The target is a LytTR family transcriptional regulator from Lacihabitans.

Target sequence: MALKNLHIIRNIELDPEDILMFESDVNYSLIWLQNGRKLTVAKTLKQISEIVKDAPFVRVNRQVMLNAFHVKCLGDNTNKQTVELNNGVKITFSRRRAADAQNYIQKYLIN

Starting minibinder sequence: MKLEEFLDILTKKINEAIKKDRDKLKDPSLQFYGEIDEDNPNLSFEEYLEKNLELLEHTFKNYPEYFEKLKKIFLDIVKEYA

Predicted starting complex, target first:
Amino acid sequence: MALKNLHIIRNIELDPEDILMFESDVNYSLIWLQNGRKLTVAKTLKQISEIVKDAPFVRVNRQVMLNAFHVKCLGDNTNKQTVELNNGVKITFSRRRAADAQNYIQKYLIN
Amino acid sequence: MKLEEFLDILTKKINEAIKKDRDKLKDPSLQFYGEIDEDNPNLSFEEYLEKNLELLEHTFKNYPEYFEKLKKIFLDIVKEYA
């Protein structure tokens, strides 16, 4: 069974697999899609988290909730508290979330 | 006209304009989708227009001159579909 499509934007169904991350922007959130599209929605990350709770999204700092399926790797030689997504974007964990978020993400990395 | 029907028309016409101007925009991935506020379902039509115009402005905050073009289209749609 595939994951259910998400209804974050009115009349738009989004496949969880197509979403790289959500980014908070003041009172809005930006949806980063795998195909390079970015969609703005008038929902907070908290509101989005309830909609996507059955998919492997994890909050990594105040501004970013990412899809663990699209993580390329954790850390690098110069910044251990980072995560790199498959599109090359690097995100820094908040200090409070780092341990739990890294443990969550590790479950989805295949070595 | 009903709010949802208006939002569908608004969404379609705004995205048609963005598609036509794709080569002029430095970030052609941006799109607009008209929304209702699920937390405040009893807002007036005017309040929903204001919220959607704010959403459009925020979406194109890095392209303020282009937003003014889209705002004109938005307001023309409002005028036609009052």

All structures and changes in binding described here were computed, not measured.

## Variant 1

The L7P+E35K+L55H variant was expected to bind more weakly than the parent sequence, here the starting design. In the parent, binder Leu7 in helix 1 lay against target Arg10, loop residue Glu35 hydrogen-bonded to that arginine's backbone, and Leu55 in helix 2 rested on target Tyr28 and Thr40. The variant could not be placed reliably on the target. Proline may have distorted helix 1, but the edits were not separated.

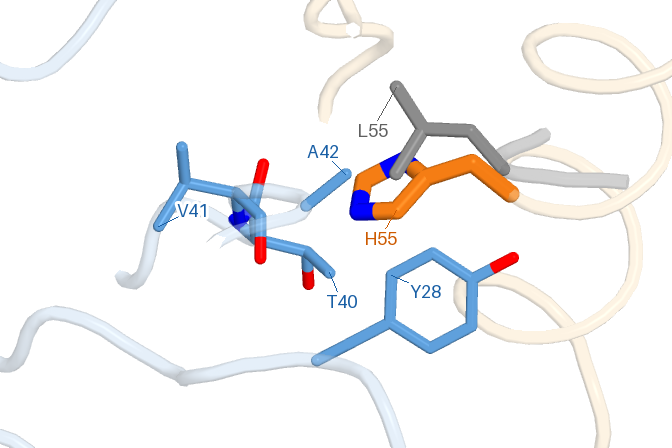
L55H laid onto the parent pose, with the old side chain gray, the new one orange, and target Tyr28, Thr40, Val41 and Ala42 blue. These views use one predicted model apiece and draw its polar contacts as dashes; the text counts only contacts that most of the models share.

## Variant 2

Introduced into this binder, E4M+S29T+E35Y impaired predicted binding. Binder Glu4 had grazed target Arg10, Ser29 had leaned on target Arg37, and Glu35 had met target Ile9 and Arg10. No dependable pose emerged, though removing acidic side chains near an arginine could plausibly have weakened the attraction.

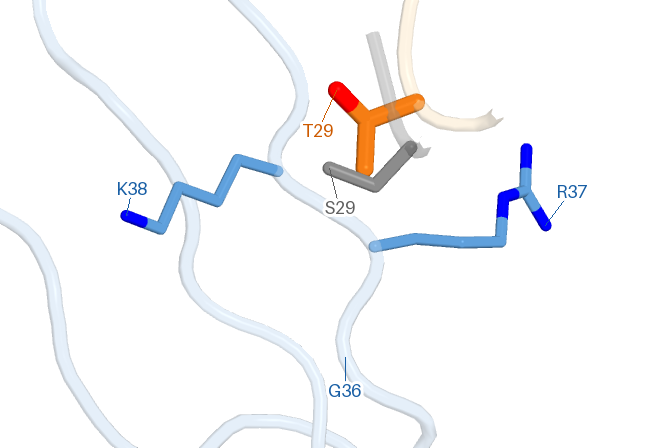
S29T beside target Gly36, Arg37 and Lys38.

## Variant 3

For T11D+E35Q+E54P, the model gave improved binding, and this became the parent sequence. Binder Thr11 had made no lasting contact, whereas Asp11 formed a salt bridge with target Arg10. Binder Gln35 left target Ile9 and Arg10 to hydrogen-bond with the backbone of target Thr40 and Ala42 and lie against Val41. An amide can donate hydrogen bonds as well as accept them, which may suit that backbone.

Binder Pro54, like the glutamate before it, only brushed target Tyr28. Elsewhere, binder Leu7 gained a backbone hydrogen bond to target Arg10, and binder Asp39 lost its bond to target Gln47.

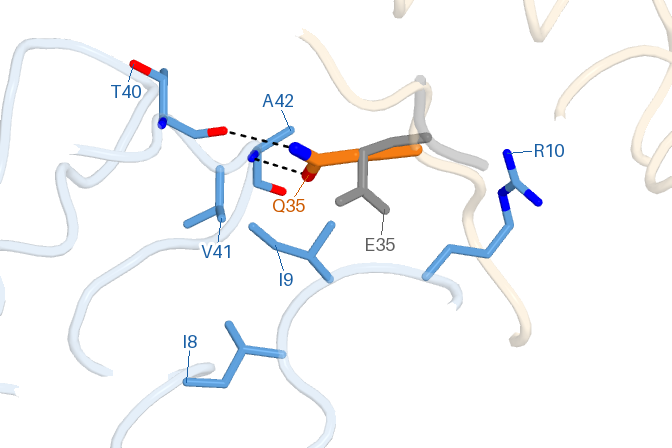
E35Q among target Ile9, Arg10, Thr40, Val41 and Ala42.

## Variant 4

Per the model, T59I probably lowered affinity a great deal. Binder Thr59, in helix 2, had only skimmed target Thr40, and with isoleucine no convincing complex formed. So slight a contact does not explain the loss.

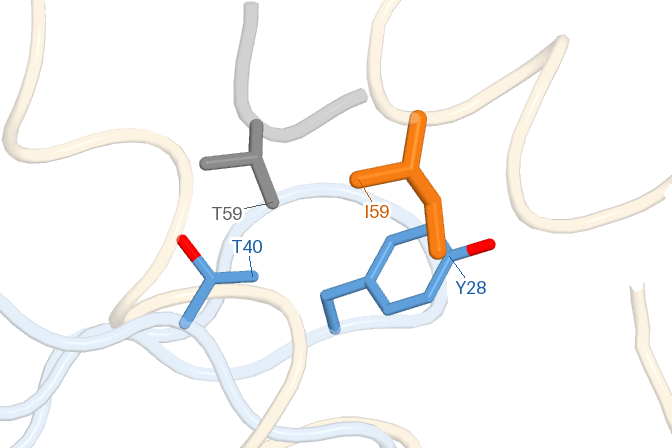
T59I laid onto the parent pose near target Tyr28 and Thr40.

## Variant 5

In the D11G+Y33D+Q35Y+H58W variant, predicted recognition of the target was far poorer than in the parent sequence. The edits removed binder Asp11's salt bridge to target Arg10, Tyr33's ring from target Ile9 and Ile12, Gln35's amide from the target backbone, and His58's hydrogen bond to target Asp25. With the new pose uncertain, no single loss could be blamed.

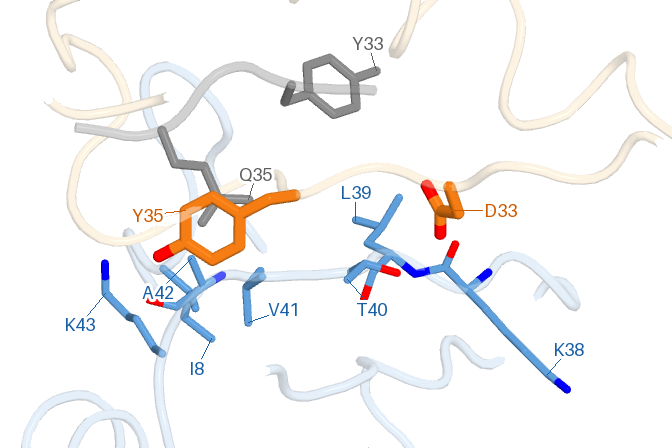
Q35Y and Y33D laid onto the parent pose near target Ile8 and Lys38 through Lys43.

## Variant 6

The L7Y+I36Q+L55W+H58W variant was expected to bind much more weakly than the parent sequence. Binder Leu7 and Ile36 had pressed against target Arg10, and binder Leu55 and His58 against target Tyr28. The model found no settled arrangement, perhaps because the larger aromatic rings crowded these patches.

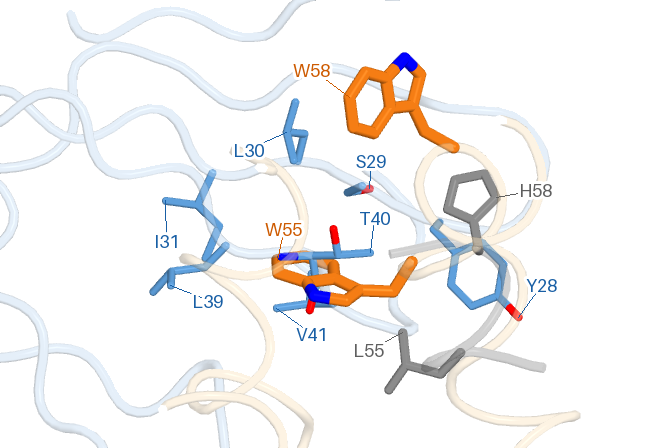
H58W and L55W laid onto the parent pose near target Tyr28, Leu30 and Thr40.

## Variant 7

Once introduced, Q31I+Y33N+Y48Q+T59I greatly improved predicted binding, and all four edits were carried forward. Binder Gln31 had hydrogen-bonded to target Arg37 and rested on Leu39, while Ile31 scarcely reached either. Binder Asn33 kept the tyrosine's contacts with target Ile9 and Ile12, position 48 stayed off the interface, and Ile59 settled against target Thr40.

New hydrogen bonds joined the binder's Pro28 backbone to target Arg37, binder Ser29 to the target's Lys38 backbone, and binder Asp39 to target Gln47. Since T59I alone had been very damaging, its effect apparently depended on its companions, which may have reseated the loop.

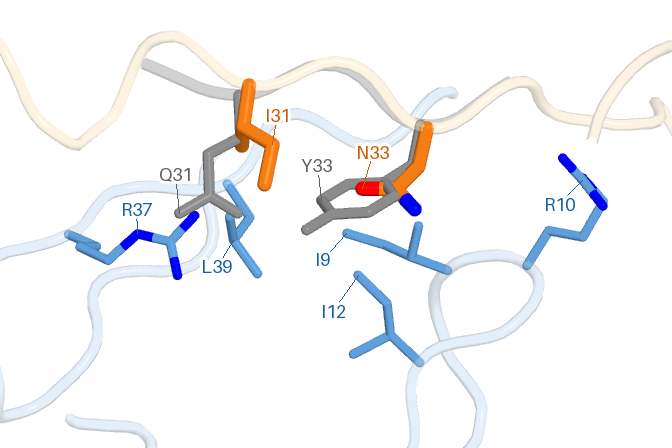
Y33N and Q31I with target Ile9, Ile12, Arg37 and Leu39.

## Variant 8

The prediction for P28K+I31Q+N33Y+L55F was impaired binding. Binder Lys28 lost proline's hold on target Arg37, while the restored Gln31 and Tyr33 lay against target Leu39 and against Ile9 and Ile12, respectively. Binder Phe55 reached beyond target Tyr28 to Thr40, Val41 and Ala42, but binder Gln35 lost its bond to Thr40 and its contact with Val41. The ring may have competed with the glutamine for that surface.

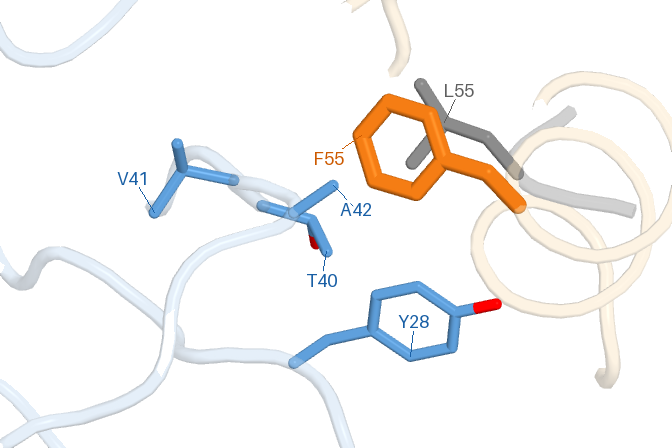
L55F against target Tyr28, Thr40, Val41 and Ala42.

## Variant 9

According to the model, E4R+L7F+N33G+G34Y probably cut affinity sharply. Binder Glu4 had been salt-bridged to target Arg10, which also hydrogen-bonded to the backbone of binder Leu7 and Gly34. No trustworthy pose remained. Arginine at position 4 would put like charges together, and shifting the glycine may have reshaped the loop.

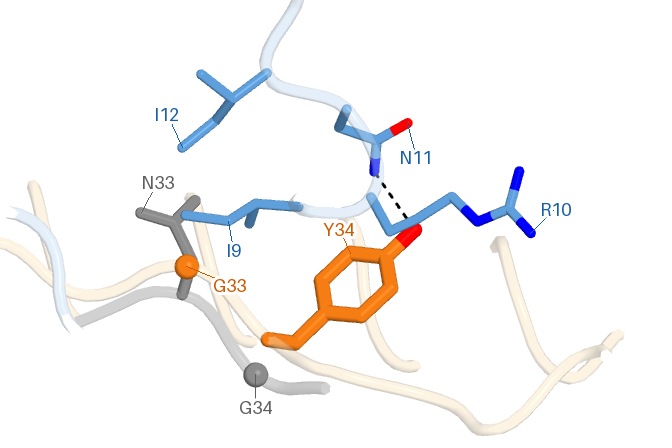
N33G and G34Y beside target Ile9, Arg10, Asn11 and Ile12.

## Variant 10

With D11T+Q35E+P54K+L55F, modelled recognition fell far below that of the parent sequence. Binder Thr11 lost the salt bridge to target Arg10. Binder Glu35 traded glutamine's bonds to the target backbone for a salt bridge with target Lys43 and contact with Arg10 and Ala42. Binder Lys54 hardly met target Tyr28, and Phe55 again spread over target Thr40 through Ala42. The added contacts evidently did not repay the losses, which included binder Leu7's backbone bond to target Arg10.

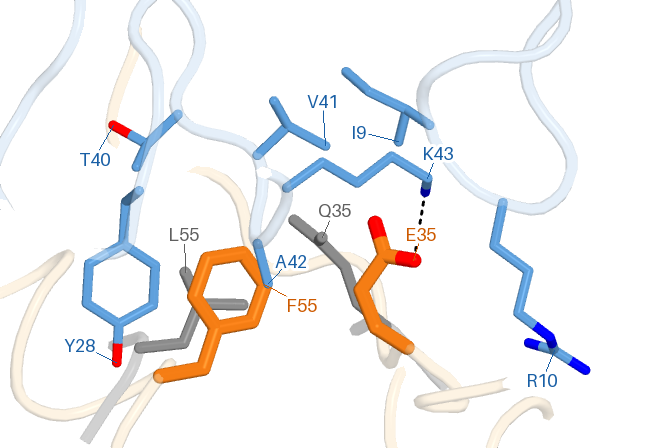
Q35E and L55F with target Arg10, Tyr28 and Thr40 through Lys43.

## Variant 11

The L7K variant was predicted to bind far more weakly than the parent sequence. Binder Leu7 had offered target Arg10 both a nonpolar surface and a backbone hydrogen bond. Although the variant's placement was unresolved, the likely cost was replacing that surface with a positive charge beside the arginine.

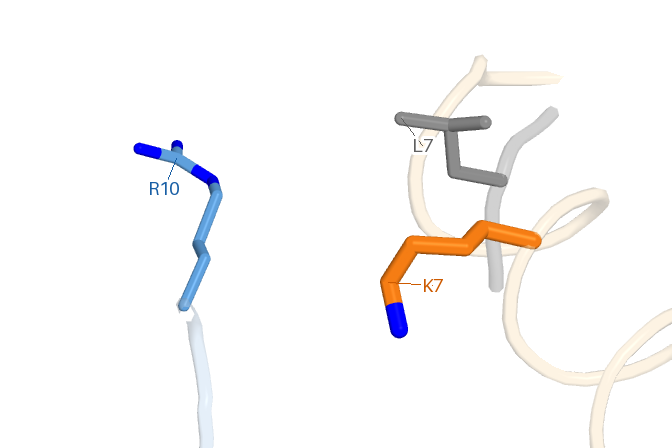
L7K next to target Arg10.

## Variant 12

Placed in this binder, P28W severely impaired computed binding. Binder Pro28 had nestled against target Arg37 and hydrogen-bonded to it through the backbone, whereas tryptophan left no clear pose. Proline's compact, rigid ring may help hold this loop in shape.

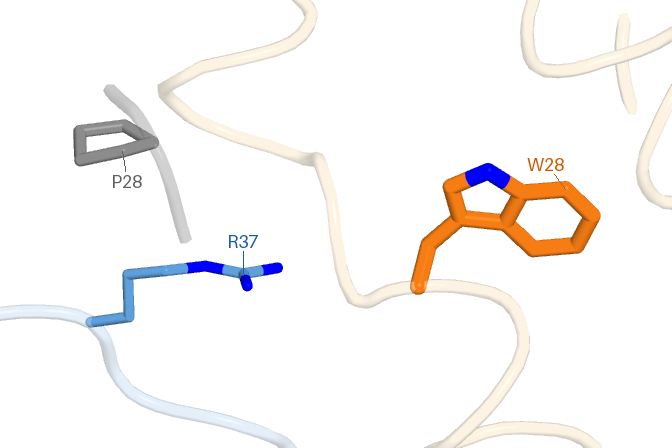
P28W laid onto the parent pose beside target Arg37.

## Variant 13

For P28E+S29Q+I31S+H58N, the model returned greatly impaired binding. The loop edits altered the binder segment facing target Arg37, Lys38 and Leu39, while H58N removed the ring that linked target Asp25 and Tyr28. Without a credible complex, the damage could not be assigned to either patch.

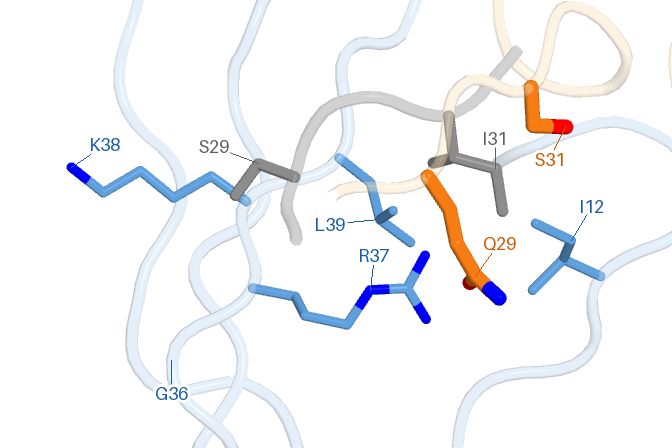
S29Q and I31S laid onto the parent pose near target Ile12 and Gly36 through Leu39.

## Variant 14

Per the model, K61E probably reduced affinity steeply. Binder Lys61, in the loop after helix 2, had formed a salt bridge with target Asp25, and Glu61 found no stable partner. The pose shifted, and binder Pro28 and Ser29 lost their hydrogen bonds to target Arg37 and Lys38. Turning attraction into repulsion seems to have unsettled the wider interface.

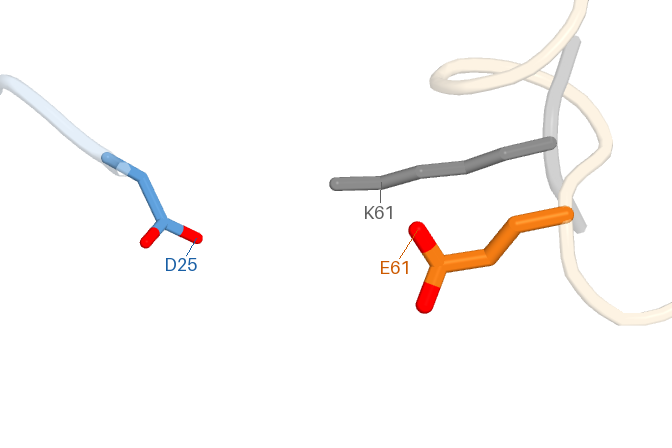
K61E with target Asp25.

## Variant 15

In the Q35E variant, computed recognition was much poorer than in the parent sequence. Binder Gln35 had bonded to the backbone of target Thr40 and Ala42, and glutamate gave no reliable pose. The side chains are nearly the same size, so this isolated edit suggested a preference for a neutral hydrogen-bond donor.

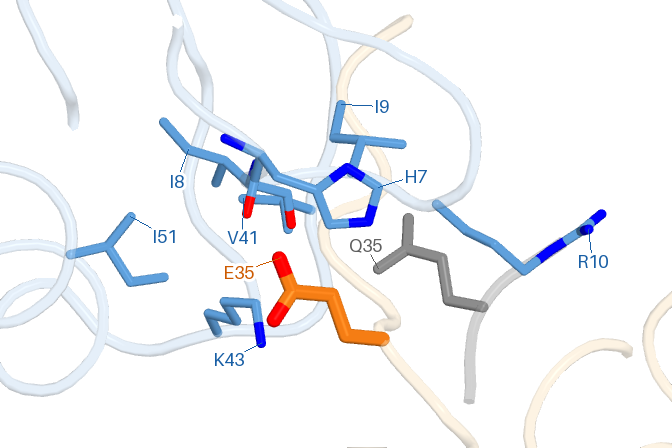
Q35E laid onto the parent pose near target Ile9, Arg10, Val41 and Lys43.

## Variant 16

The D11T+A17K+P54K+L55F variant was expected to show much weaker binding than the parent sequence. Binder Thr11 merely grazed target Arg10 where aspartate had made a salt bridge, and positions 17 and 54 still had little or no contact. Binder Phe55 again covered more of the target than leucine, yet the loop's hydrogen bonds to target Arg37 and Lys38 disappeared. Keeping binder Gln35 was not enough to protect this combination.

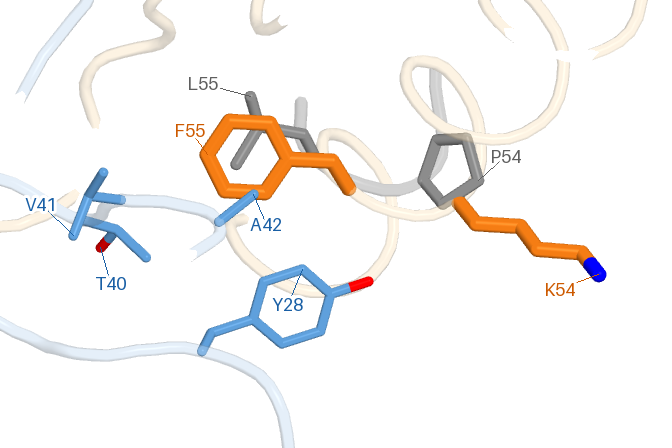
L55F and P54K near target Tyr28, Thr40, Val41 and Ala42.

## Variant 17

When introduced into this binder, D23E improved predicted binding and was kept. Neither aspartate nor glutamate at this helix 1 position touched the target steadily, so the effect was presumably indirect. Binder Pro28 now made a backbone-to-backbone hydrogen bond with target Lys38, replacing the loop's earlier bonds to Arg37 and Lys38. Binder Ile31 closed onto target Leu39 and binder His58 onto target Asp25, while binder Asn33 left target Ile12. The contacts did not reveal why a longer side chain caused this.

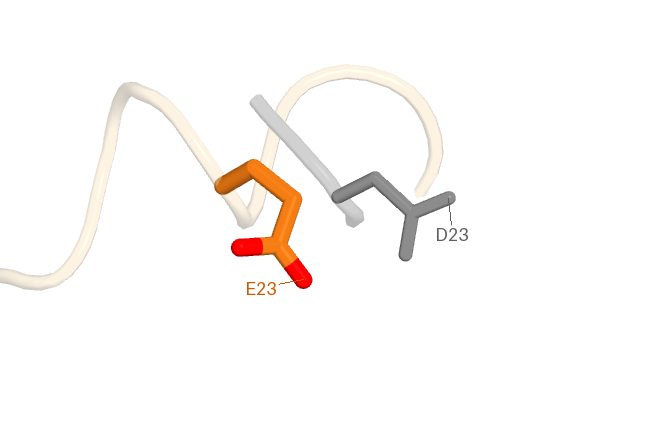
D23E, with no target residue close enough to be drawn.

## Variant 18

The model's result for E4T+N33Q+Q35I+K61Q was heavily impaired binding. The edits removed the charges that paired binder Glu4 with target Arg10 and binder Lys61 with target Asp25, and lengthened the side chain beside target Ile9. Binder Ile35 also lacked glutamine's amide. The pose was undetermined, but the loss agreed with the single edits at positions 35 and 61.

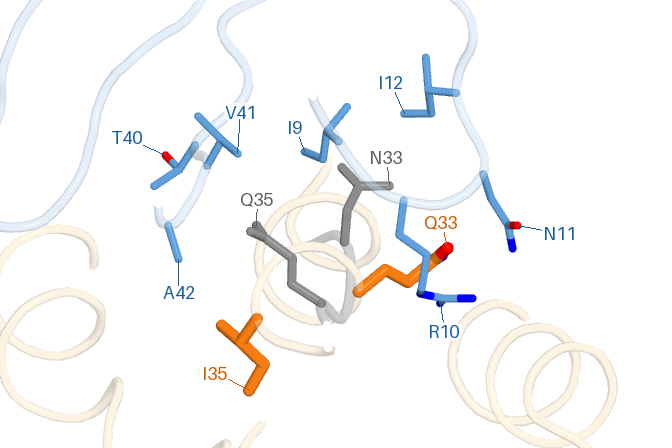
Q35I and N33Q laid onto the parent pose near target Ile9, Ile12 and Thr40 through Ala42.

## The final design and what the target favors

Variant 17 was the best overall, with far stronger predicted binding than the start and a confidently modelled interface. It carried T11D+D23E+Q31I+Y33N+E35Q+Y48Q+E54P+T59I.

Final sequence: MKLEEFLDILDKKINEAIKKDREKLKDPSLIFNGQIDEDNPNLSFEEQLEKNLPLLEHIFKNYPEYFEKLKKIFLDIVKEYA

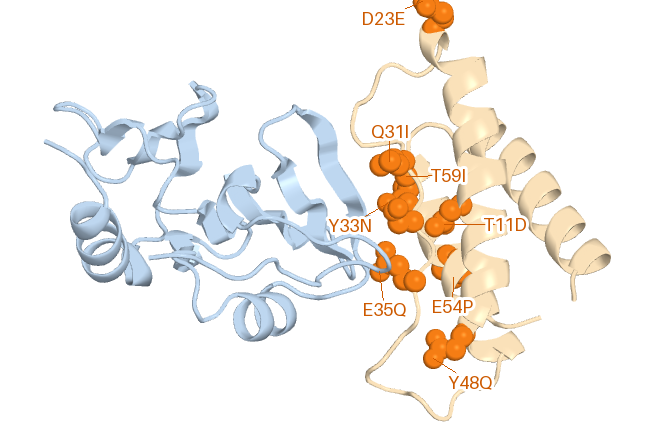
The final complex, with the target pale blue, the binder pale orange, and side chains that differ from the start as orange spheres.

The predictions favor surrounding target Arg10 with acidic side chains at binder positions 4, 8 and 11, nonpolar ones at Leu7 and Ile36, and backbone hydrogen bonds from Leu7 and Gly34. They favor a neutral amide at binder position 35 for the backbone of target Thr40 and Ala42, and a positive charge at position 61, alongside His58, for target Asp25. Single edits gave the clearest support for binder Leu7, Pro28, Gln35 and Lys61, and for Glu23 away from the interface.

In the preferred loop, binder Pro28 and Ser29 meet target Lys38, Ile31 meets target Leu39, Asn33 meets target Ile9, and Asp39 bonds to target Gln47. From helix 2, aliphatic Leu55 and Ile59 cover target Tyr28 and Thr40, although Ile59 succeeded only with accompanying edits.

The predictions argue against positive charge beside target Arg10, glutamate at binder positions 35 or 61, and replacing binder Pro28. Aromatic residues at binder position 55 appeared only in losing combinations, even when they touched more of the target, so extra packing looks a poor trade when it comes with the loss of these hydrogen bonds and salt bridges.